The target is a CMP/dCMP-type deaminase domain-containing protein. The site on it centres on a strand, with a neighbouring helix, nearby loops and the start of the chain completing the surface.

Target sequence: MTDKQDLYFLGMAQYCSTASKDPSTKTGAVIVAPNGSVVGTGYNGFPQGMSDADENWNNREEKYSRVVHCEVNALIFAARAIPEGSTLYTYPFMSCDRCIVQMLQAGIKRFVAPTATKEQNERWGAAFARTREYILECGGELVEYYNH

Starting minibinder, 94 residues: GEELFSIETEIEAKNKKDIFKELLEKVEKLVEEYEKKGALTKKEVEELFSELRKILRGKNVHITIDEEGDMTILSRNKKGEYLEYTINVKLVKQ

Computed backbone of the complex, before any changes:
């Protein structure tokens, strides 16, 4: 993937995130095969058929027990084996450590995300550090793009 | 206003082996080419980072960029051998 292609698909992940109903953090994900085809997309949200009542989104405990992360949704909705050499794009930041292990298990080895903001690093920096480490341990690569 | 930037590099490597030598040589050569230009525009810094991503693609390295815009290239193997190369980007006061 070229820088132009990576930025294009990051833009797609950003657009996917706009569909999220999360009032605080909207995230999007796109999985792209080496030939440039989109394999799957997702945004963070509750499972299909689950109530989107505001109190479930605005209560931290209820939200965290229900929400499916954007990259997990992208993997699920791909509904096929992930092609060798696929790239996962996430917006507005990289996968957390719990999600990245699932992406690695699915065979994804290339990851692209925007640089996290200072606020995001204050909230999730430890998880991001583990994500970087786990990707390296599995022989993958992470590419960050600065646009802040 | 036209913002200009200088770059400063830092390298940390444990047990430098032949597997890091070739990668490091390519990275250092490219960075040196941009350092010779003197103060860099934002576009020139972006071009350097884009060229670095091209030569590092598929090399199983991390290319991380912190909130200040500094790039770190990290490669580590299972034996604990590593290369960490940081490119610090600093605004030149105009």
């Amino acid at each position: 993937m070229t820088d132009k292609q990576d930025l294009y698909f990051l833009g797609m992940a950003q657009y996917c995130s706009t569909a999220s109903k999360d009032p605080s953090t909207k995230t999007g994900a796109v999985i792209v095969a080496p030939n440039g085809s989109v394999v799957g997309t997702g945004y963070n949200g509750f499972p299909q058929g689950m109530s989107d009542a505001d109190e479930n989104w605005n209560n931290r405990e209820e939200k965290y027990s229900r929400v499916v992360h954007c990259e997990v949704n992208a993997l699920i909705f791909a509904a096929r084996a992930i092609p060798e050499g696929s790239t996962l794009y996430t917006y507005p930041f990289m996968s957390c450590d719990r999600c990245i292990v699932q992406m690695l298990q699915a065979g994804i080895k290339r990851f692209v995300a925007p640089t996290a903001t200072k606020e995001q690093n204050e909230r999730w920096g430890a998880a991001f550090a583990r994500t970087r480490e786990y990707i390296l341990e599995c022989g993958g690569e992470l590419v960050e793009y600065y646009n802040h | 206003g036209e913002e200009l930037f200088s770059i400063e590099t830092e390298i940390e490597a444990k047990n430098k082996k032949d597997i890091f030598k070739e990668l490091l040589e390519k990275v250092e050569k490219l960075v040196e080419e941009y350092e010779k230009k003197g103060a860099l525009t934002k576009k020139e810094v972006e071009e350097l980072f884009s060229e670095l991503r091209k030569i590092l693609r598929g090399k199983n390295v991390h290319i991380t960029i912190d909130e200040e815009g500094d790039m770190t290239i990290l490669s580590r193997n299972k034996k604990g051998e590593y290369l960490e190369y940081t490119i610090n980007v600093k605004l030149v006061k105009q």

All structures here are computed, and every reported effect rests on how a prediction rates the interface rather than on a measurement.

In the starting design, the binder's second strand pairs with the target strand at L142 and E144. The binder's second helix meets target D3 and Y145, and its third strand faces target E133 and L136. Each candidate alters the binder and is compared with the best design so far.

## Candidate 1

Q: Would changing G to I at position 69 make predicted binding better or worse than in the starting design?

A: Worse. Binder G69, in the third strand, only grazes target Y146. With isoleucine there, the complex cannot be placed reliably, so there are no new contacts to read. A branched side chain may need room or a backbone shape that this spot does not offer. The starting design stays.

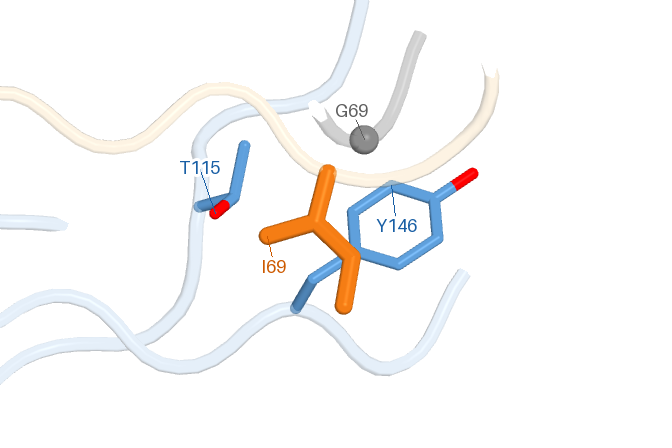
G to I at position 69, laid onto the earlier design's pose near target T115 and Y146, with the old side chain gray, the new one orange and target residues blue. In every panel, a dashed line is a polar contact in that particular model; the description keeps to bonds found in a majority of the models.

## Candidate 2

Q: Does predicted binding get worse or better with I to T at position 63 and S to T at position 75?

A: Better, most likely, and by a wide margin. In the second strand, binder T63 keeps the backbone hydrogen bonds that I63 makes with target L142 and E144. In the third strand, S75 has no lasting contact, while T75 brushes target L136.

More happens nearby. Binder N60 gains hydrogen bonds to the backbone of target L136 and G140, and binder V61 pairs with target L142. Binder H62 loses its contact with target I135 and its bond to the R132 backbone, and binder E67 loses its backbone bond to target Y146. Threonine suits strands, so the pair may help the sheet settle against the target, though neither change can be credited alone. Both are carried forward.

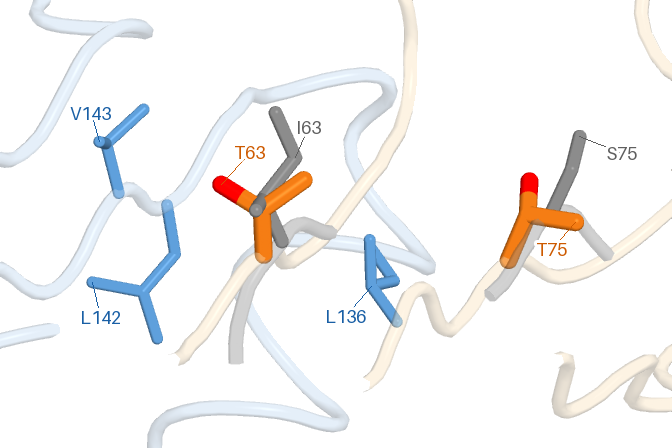
I to T at position 63 and S to T at position 75, with target L136, L142 and V143.

## Candidate 3

Q: Which word fits the modelled binding after R to D at position 53, stronger or weaker?

A: Weaker, by a lot. From the second helix, binder R53 hydrogen-bonds to the backbone of target E144 and lies against Y145. With aspartate, no trustworthy arrangement of the complex emerges. A short, negative side chain probably cannot reach those partners and may be repelled by nearby target D3. R53 stays.

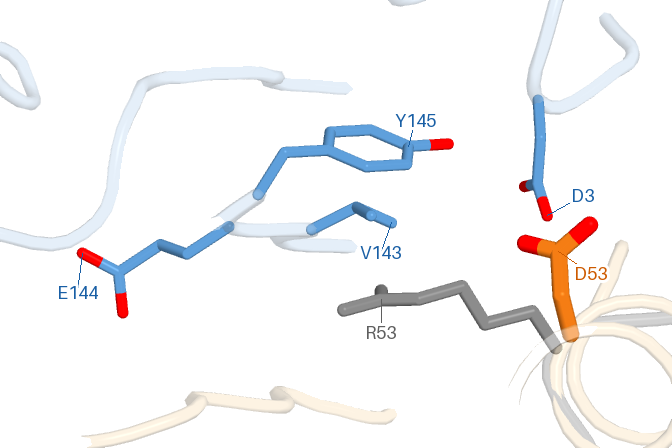
R to D at position 53, laid onto the earlier design's pose, with target D3, V143, E144 and Y145.

## Candidate 4

Q: How is predicted binding affected by I to Q at position 65?

A: Positively. Binder I65, in the second strand, makes a backbone hydrogen bond to target T115 and rests against Y146. Q65 does the same, so the contacts do not explain the gain. The bond uses the binder's main chain, which may leave some freedom in the choice of side chain. Q65 joins the best design so far.

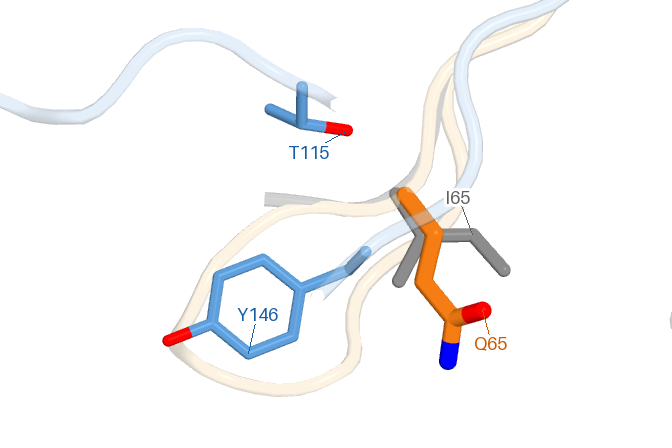
I to Q at position 65, with target T115 and Y146.

## Candidate 5

Q: With N to F at position 60, is the binder expected to retain less affinity than the best design so far?

A: Yes, much less. Binder N60, in the loop before the second strand, hydrogen-bonds to the backbone of target L136 and G140 and sits against G139. F60 keeps only the G139 contact, and binder R76 also comes away from target L136. A phenyl ring cannot replace an amide's hydrogen bonds, which is the likely cost. N60 is retained.

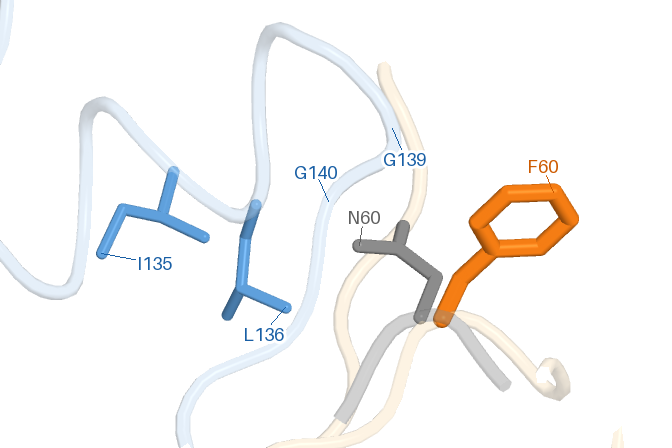
N to F at position 60, with target I135, L136, G139 and G140.

## Candidate 6

Q: Is predicted binding gained or reduced with L to V at position 56?

A: Neither; it is essentially unchanged. Binder L56, in the second helix, only skims target E141, and the shorter V56 has no persistent contact. Such a marginal touch seems to contribute little. The design keeps L56.

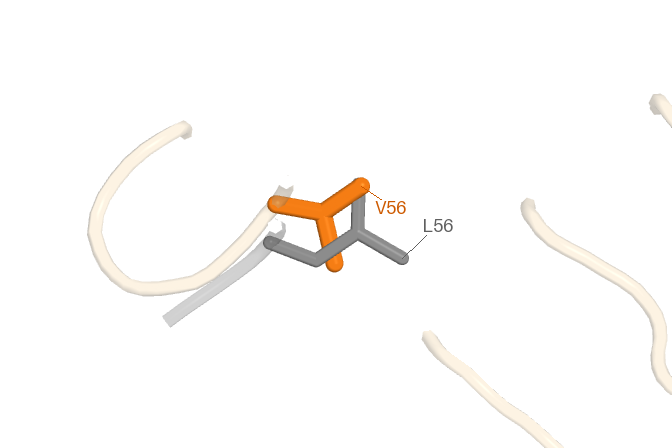
L to V at position 56, with no target residue close enough to be drawn.

## Candidate 7

Q: Would G to K at position 58 with V to H at position 61 be predicted to bind better or worse than the best design so far?

A: Far worse. Both original residues work through their backbone: binder G58, in the loop, bonds to target E141, and V61, in the second strand, pairs with target L142. The variant has no dependable modelled placement. Losing glycine may strain the turn, or histidine may disturb the strand, but the two effects cannot be separated. Neither change is kept.

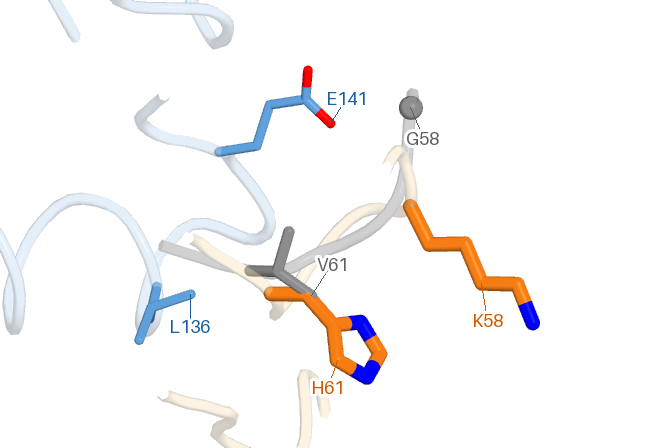
G to K at position 58 and V to H at position 61, with target L136 and E141.

## Candidate 8

Q: Does modelled binding get worse or better with H to I at position 62?

A: Better, most likely. Binder H62, in the second strand, nestles against target R132, L136 and L142 and hydrogen-bonds to E144. I62 gives up the bond but keeps the packing, and binder T64 gains contact with target T115. The leucines and the hydrocarbon stem of the arginine form a greasy patch, which plausibly suits a compact, branched, nonpolar side chain better than a polar ring. I62 is carried forward.

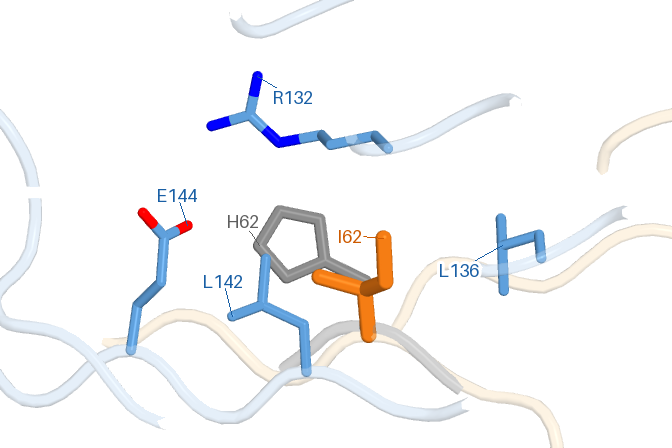
H to I at position 62, with target R132, L136, L142 and E144.

## Candidate 9

Q: Is predicted binding stronger or weaker with R to D at position 57 and N to Y at position 60?

A: Much weaker. In the loop, binder R57 lies against target M1, bonds to its backbone and forms a salt bridge with D3, although it sits near the like-charged R110. D57 trades these for a salt bridge with target R110 and an unfavorable approach to E141.

Binder Y60 still touches target L136 and G139 but lacks asparagine's hydrogen bonds to the target backbone, and binder T64 loses target T115. Either change could be responsible, and the new salt bridge does not rescue the pair. Both are dropped.

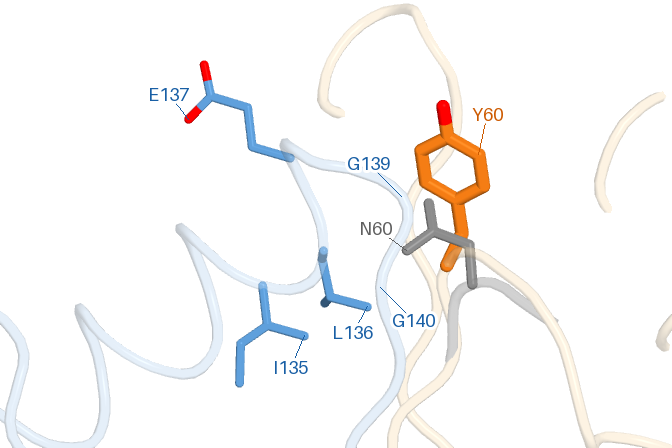
N to Y at position 60, with target I135, L136, E137, G139 and G140.

## Candidate 10

Q: How is computed binding affected by N to F at position 60, now that the binder carries I62?

A: Negatively. Binder N60 here touches target L136 and G139 and bonds to the backbone of L136 and G140. F60 again keeps only G139, and binder T64 loses target T115. The drop is less severe than before, but its recurrence suggests that those hydrogen bonds matter in both settings. N60 stays.

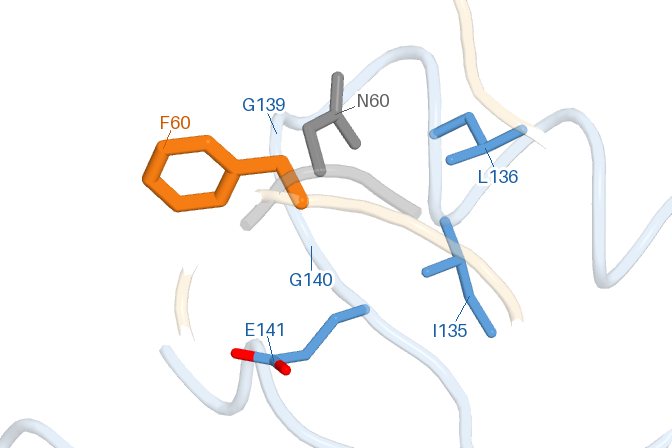
N to F at position 60, with target I135, L136, G139, G140 and E141.

## Candidate 11

Q: Does V to R at position 61 leave less predicted affinity than the best design so far has?

A: Yes, it leaves less. Binder R61 preserves valine's backbone pairing with target L142 and even extends it to G140, so the contacts do not account for the decline. Valine may simply support the strand better, which would also fit the earlier candidate carrying histidine here. V61 remains.

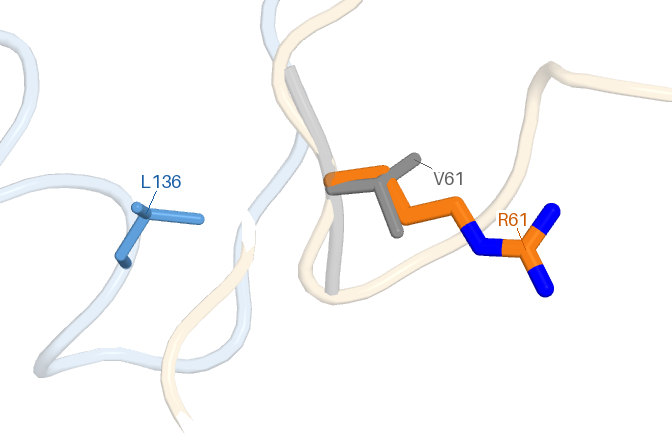
V to R at position 61, with target L136.

## Candidate 12

Q: Is modelled binding gained or reduced with K to A at position 59?

A: Neither; it stays about the same. Binder K59 and A59 both make only glancing contact with target G140 and E141 from the loop. Elsewhere, binder R76 exchanges contact with target E137 for a salt bridge with E133. The lysine's charge appears to add little, and the change is not adopted.

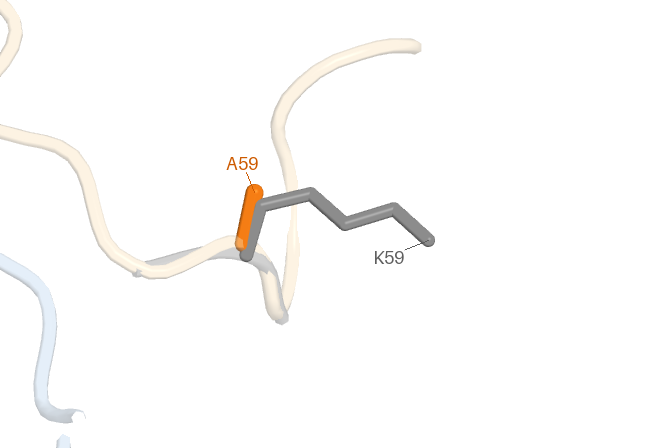
K to A at position 59, with no target residue near enough to appear.

## Candidate 13

Q: Would R to Q at position 53 with N to D at position 60 be expected to bind better or worse than the best design so far?

A: Considerably worse. Binder R53 now forms a salt bridge with target D3 and lies against D3 and Y145, whereas neutral Q53 merely touches D3. Binder D60 keeps target G139 but loses the L136 contact and the bonds to the L136 and G140 backbone. Binder T64 also loses target T115.

Aspartate resembles asparagine in shape, but its charged side chain cannot donate hydrogen bonds to backbone carbonyls. Both changes remove plausible anchors, so the blame cannot be divided. Neither is kept.

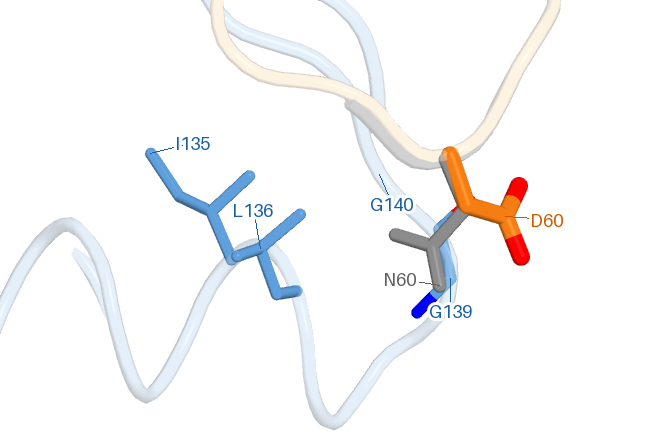
N to D at position 60, with target I135, L136, G139 and G140.

## Candidate 14

Q: Does predicted binding get worse or better with I to M at position 62?

A: Worse, most likely, and sharply so. Binder M62 keeps isoleucine's contacts with target R132, L136 and L142 and also reaches I135, while binder Q65 and E67 gain hydrogen bonds with target Y146. However, binder N60 loses its hold on target L136, and binder V61 no longer pairs with target L142. The longer side chain may push this end of the strand out of place, suggesting that shape matters as well as nonpolar character. I62 stays.

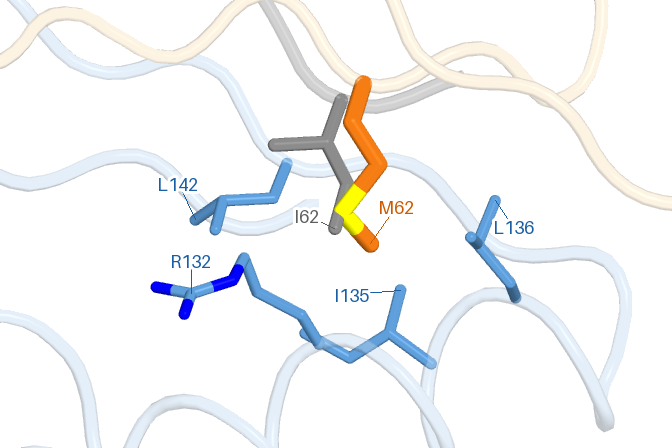
I to M at position 62, with target R132, I135, L136 and L142.

## Candidate 15

Q: Is computed binding stronger or weaker with I to F at position 19 and Q to V at position 65?

A: Stronger. Binder position 19, in a loop, has no lasting target contact with either residue. V65 keeps the backbone hydrogen bonds that Q65 makes with target T115 and E144. Binder R76 gains a salt bridge with target E133 and loses contact with E137, but that exchange also accompanies the neutral change at position 59. The contacts therefore offer no clear explanation, and neither change earns the credit alone. Both are carried forward.

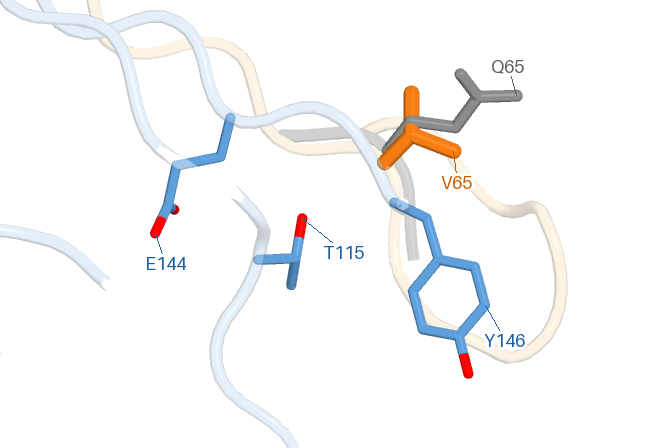
Q to V at position 65, with target T115, E144 and Y146.

## The resulting design

Candidate 15 is the overall best, with a confidently modelled interface and predicted binding far better than at the start. It differs from the starting binder by F19, I62, T63, V65 and T75.

Final sequence: GEELFSIETEIEAKNKKDFFKELLEKVEKLVEEYEKKGALTKKEVEELFSELRKILRGKNVITTVDEEGDMTILTRNKKGEYLEYTINVKLVKQ

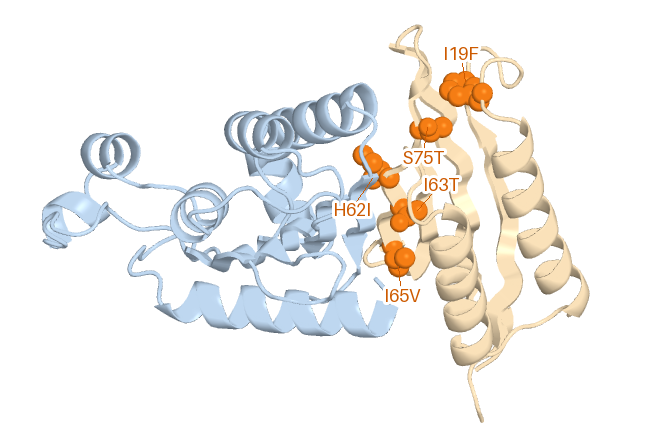
The whole final complex, with the target pale blue, the binder pale orange and side chains that differ from the start as orange spheres.

## What this target wants

The predictions favor a binder strand whose backbone, at positions 61, 63 and 65, bonds with target L142, E144 and T115. Valine, threonine and valine fill these places in the best design, though the last two arrive with companion changes. Position 62 favors compact, branched isoleucine against target R132, L136 and L142, and position 60 favors asparagine, which bonds to the backbone of target L136 and G140.

Around this core, the models favor a long, positive side chain at binder position 53, beside target D3 and Y145. The best design also keeps binder R57 at target M1, G58 at target E141 and R76 at target E133, although their individual contributions are not isolated. Binder positions 56 and 59 tolerate the smaller residues tried.

The predictions disfavor aspartate at binder position 53, phenylalanine at 60, arginine at 61, methionine at 62 and isoleucine at 69. Tyrosine and aspartate at 60 are also suspect, though seen only in paired changes. Above all, they favor preserving the strand pairing and the asparagine's hydrogen bonds over adding contacts at their expense.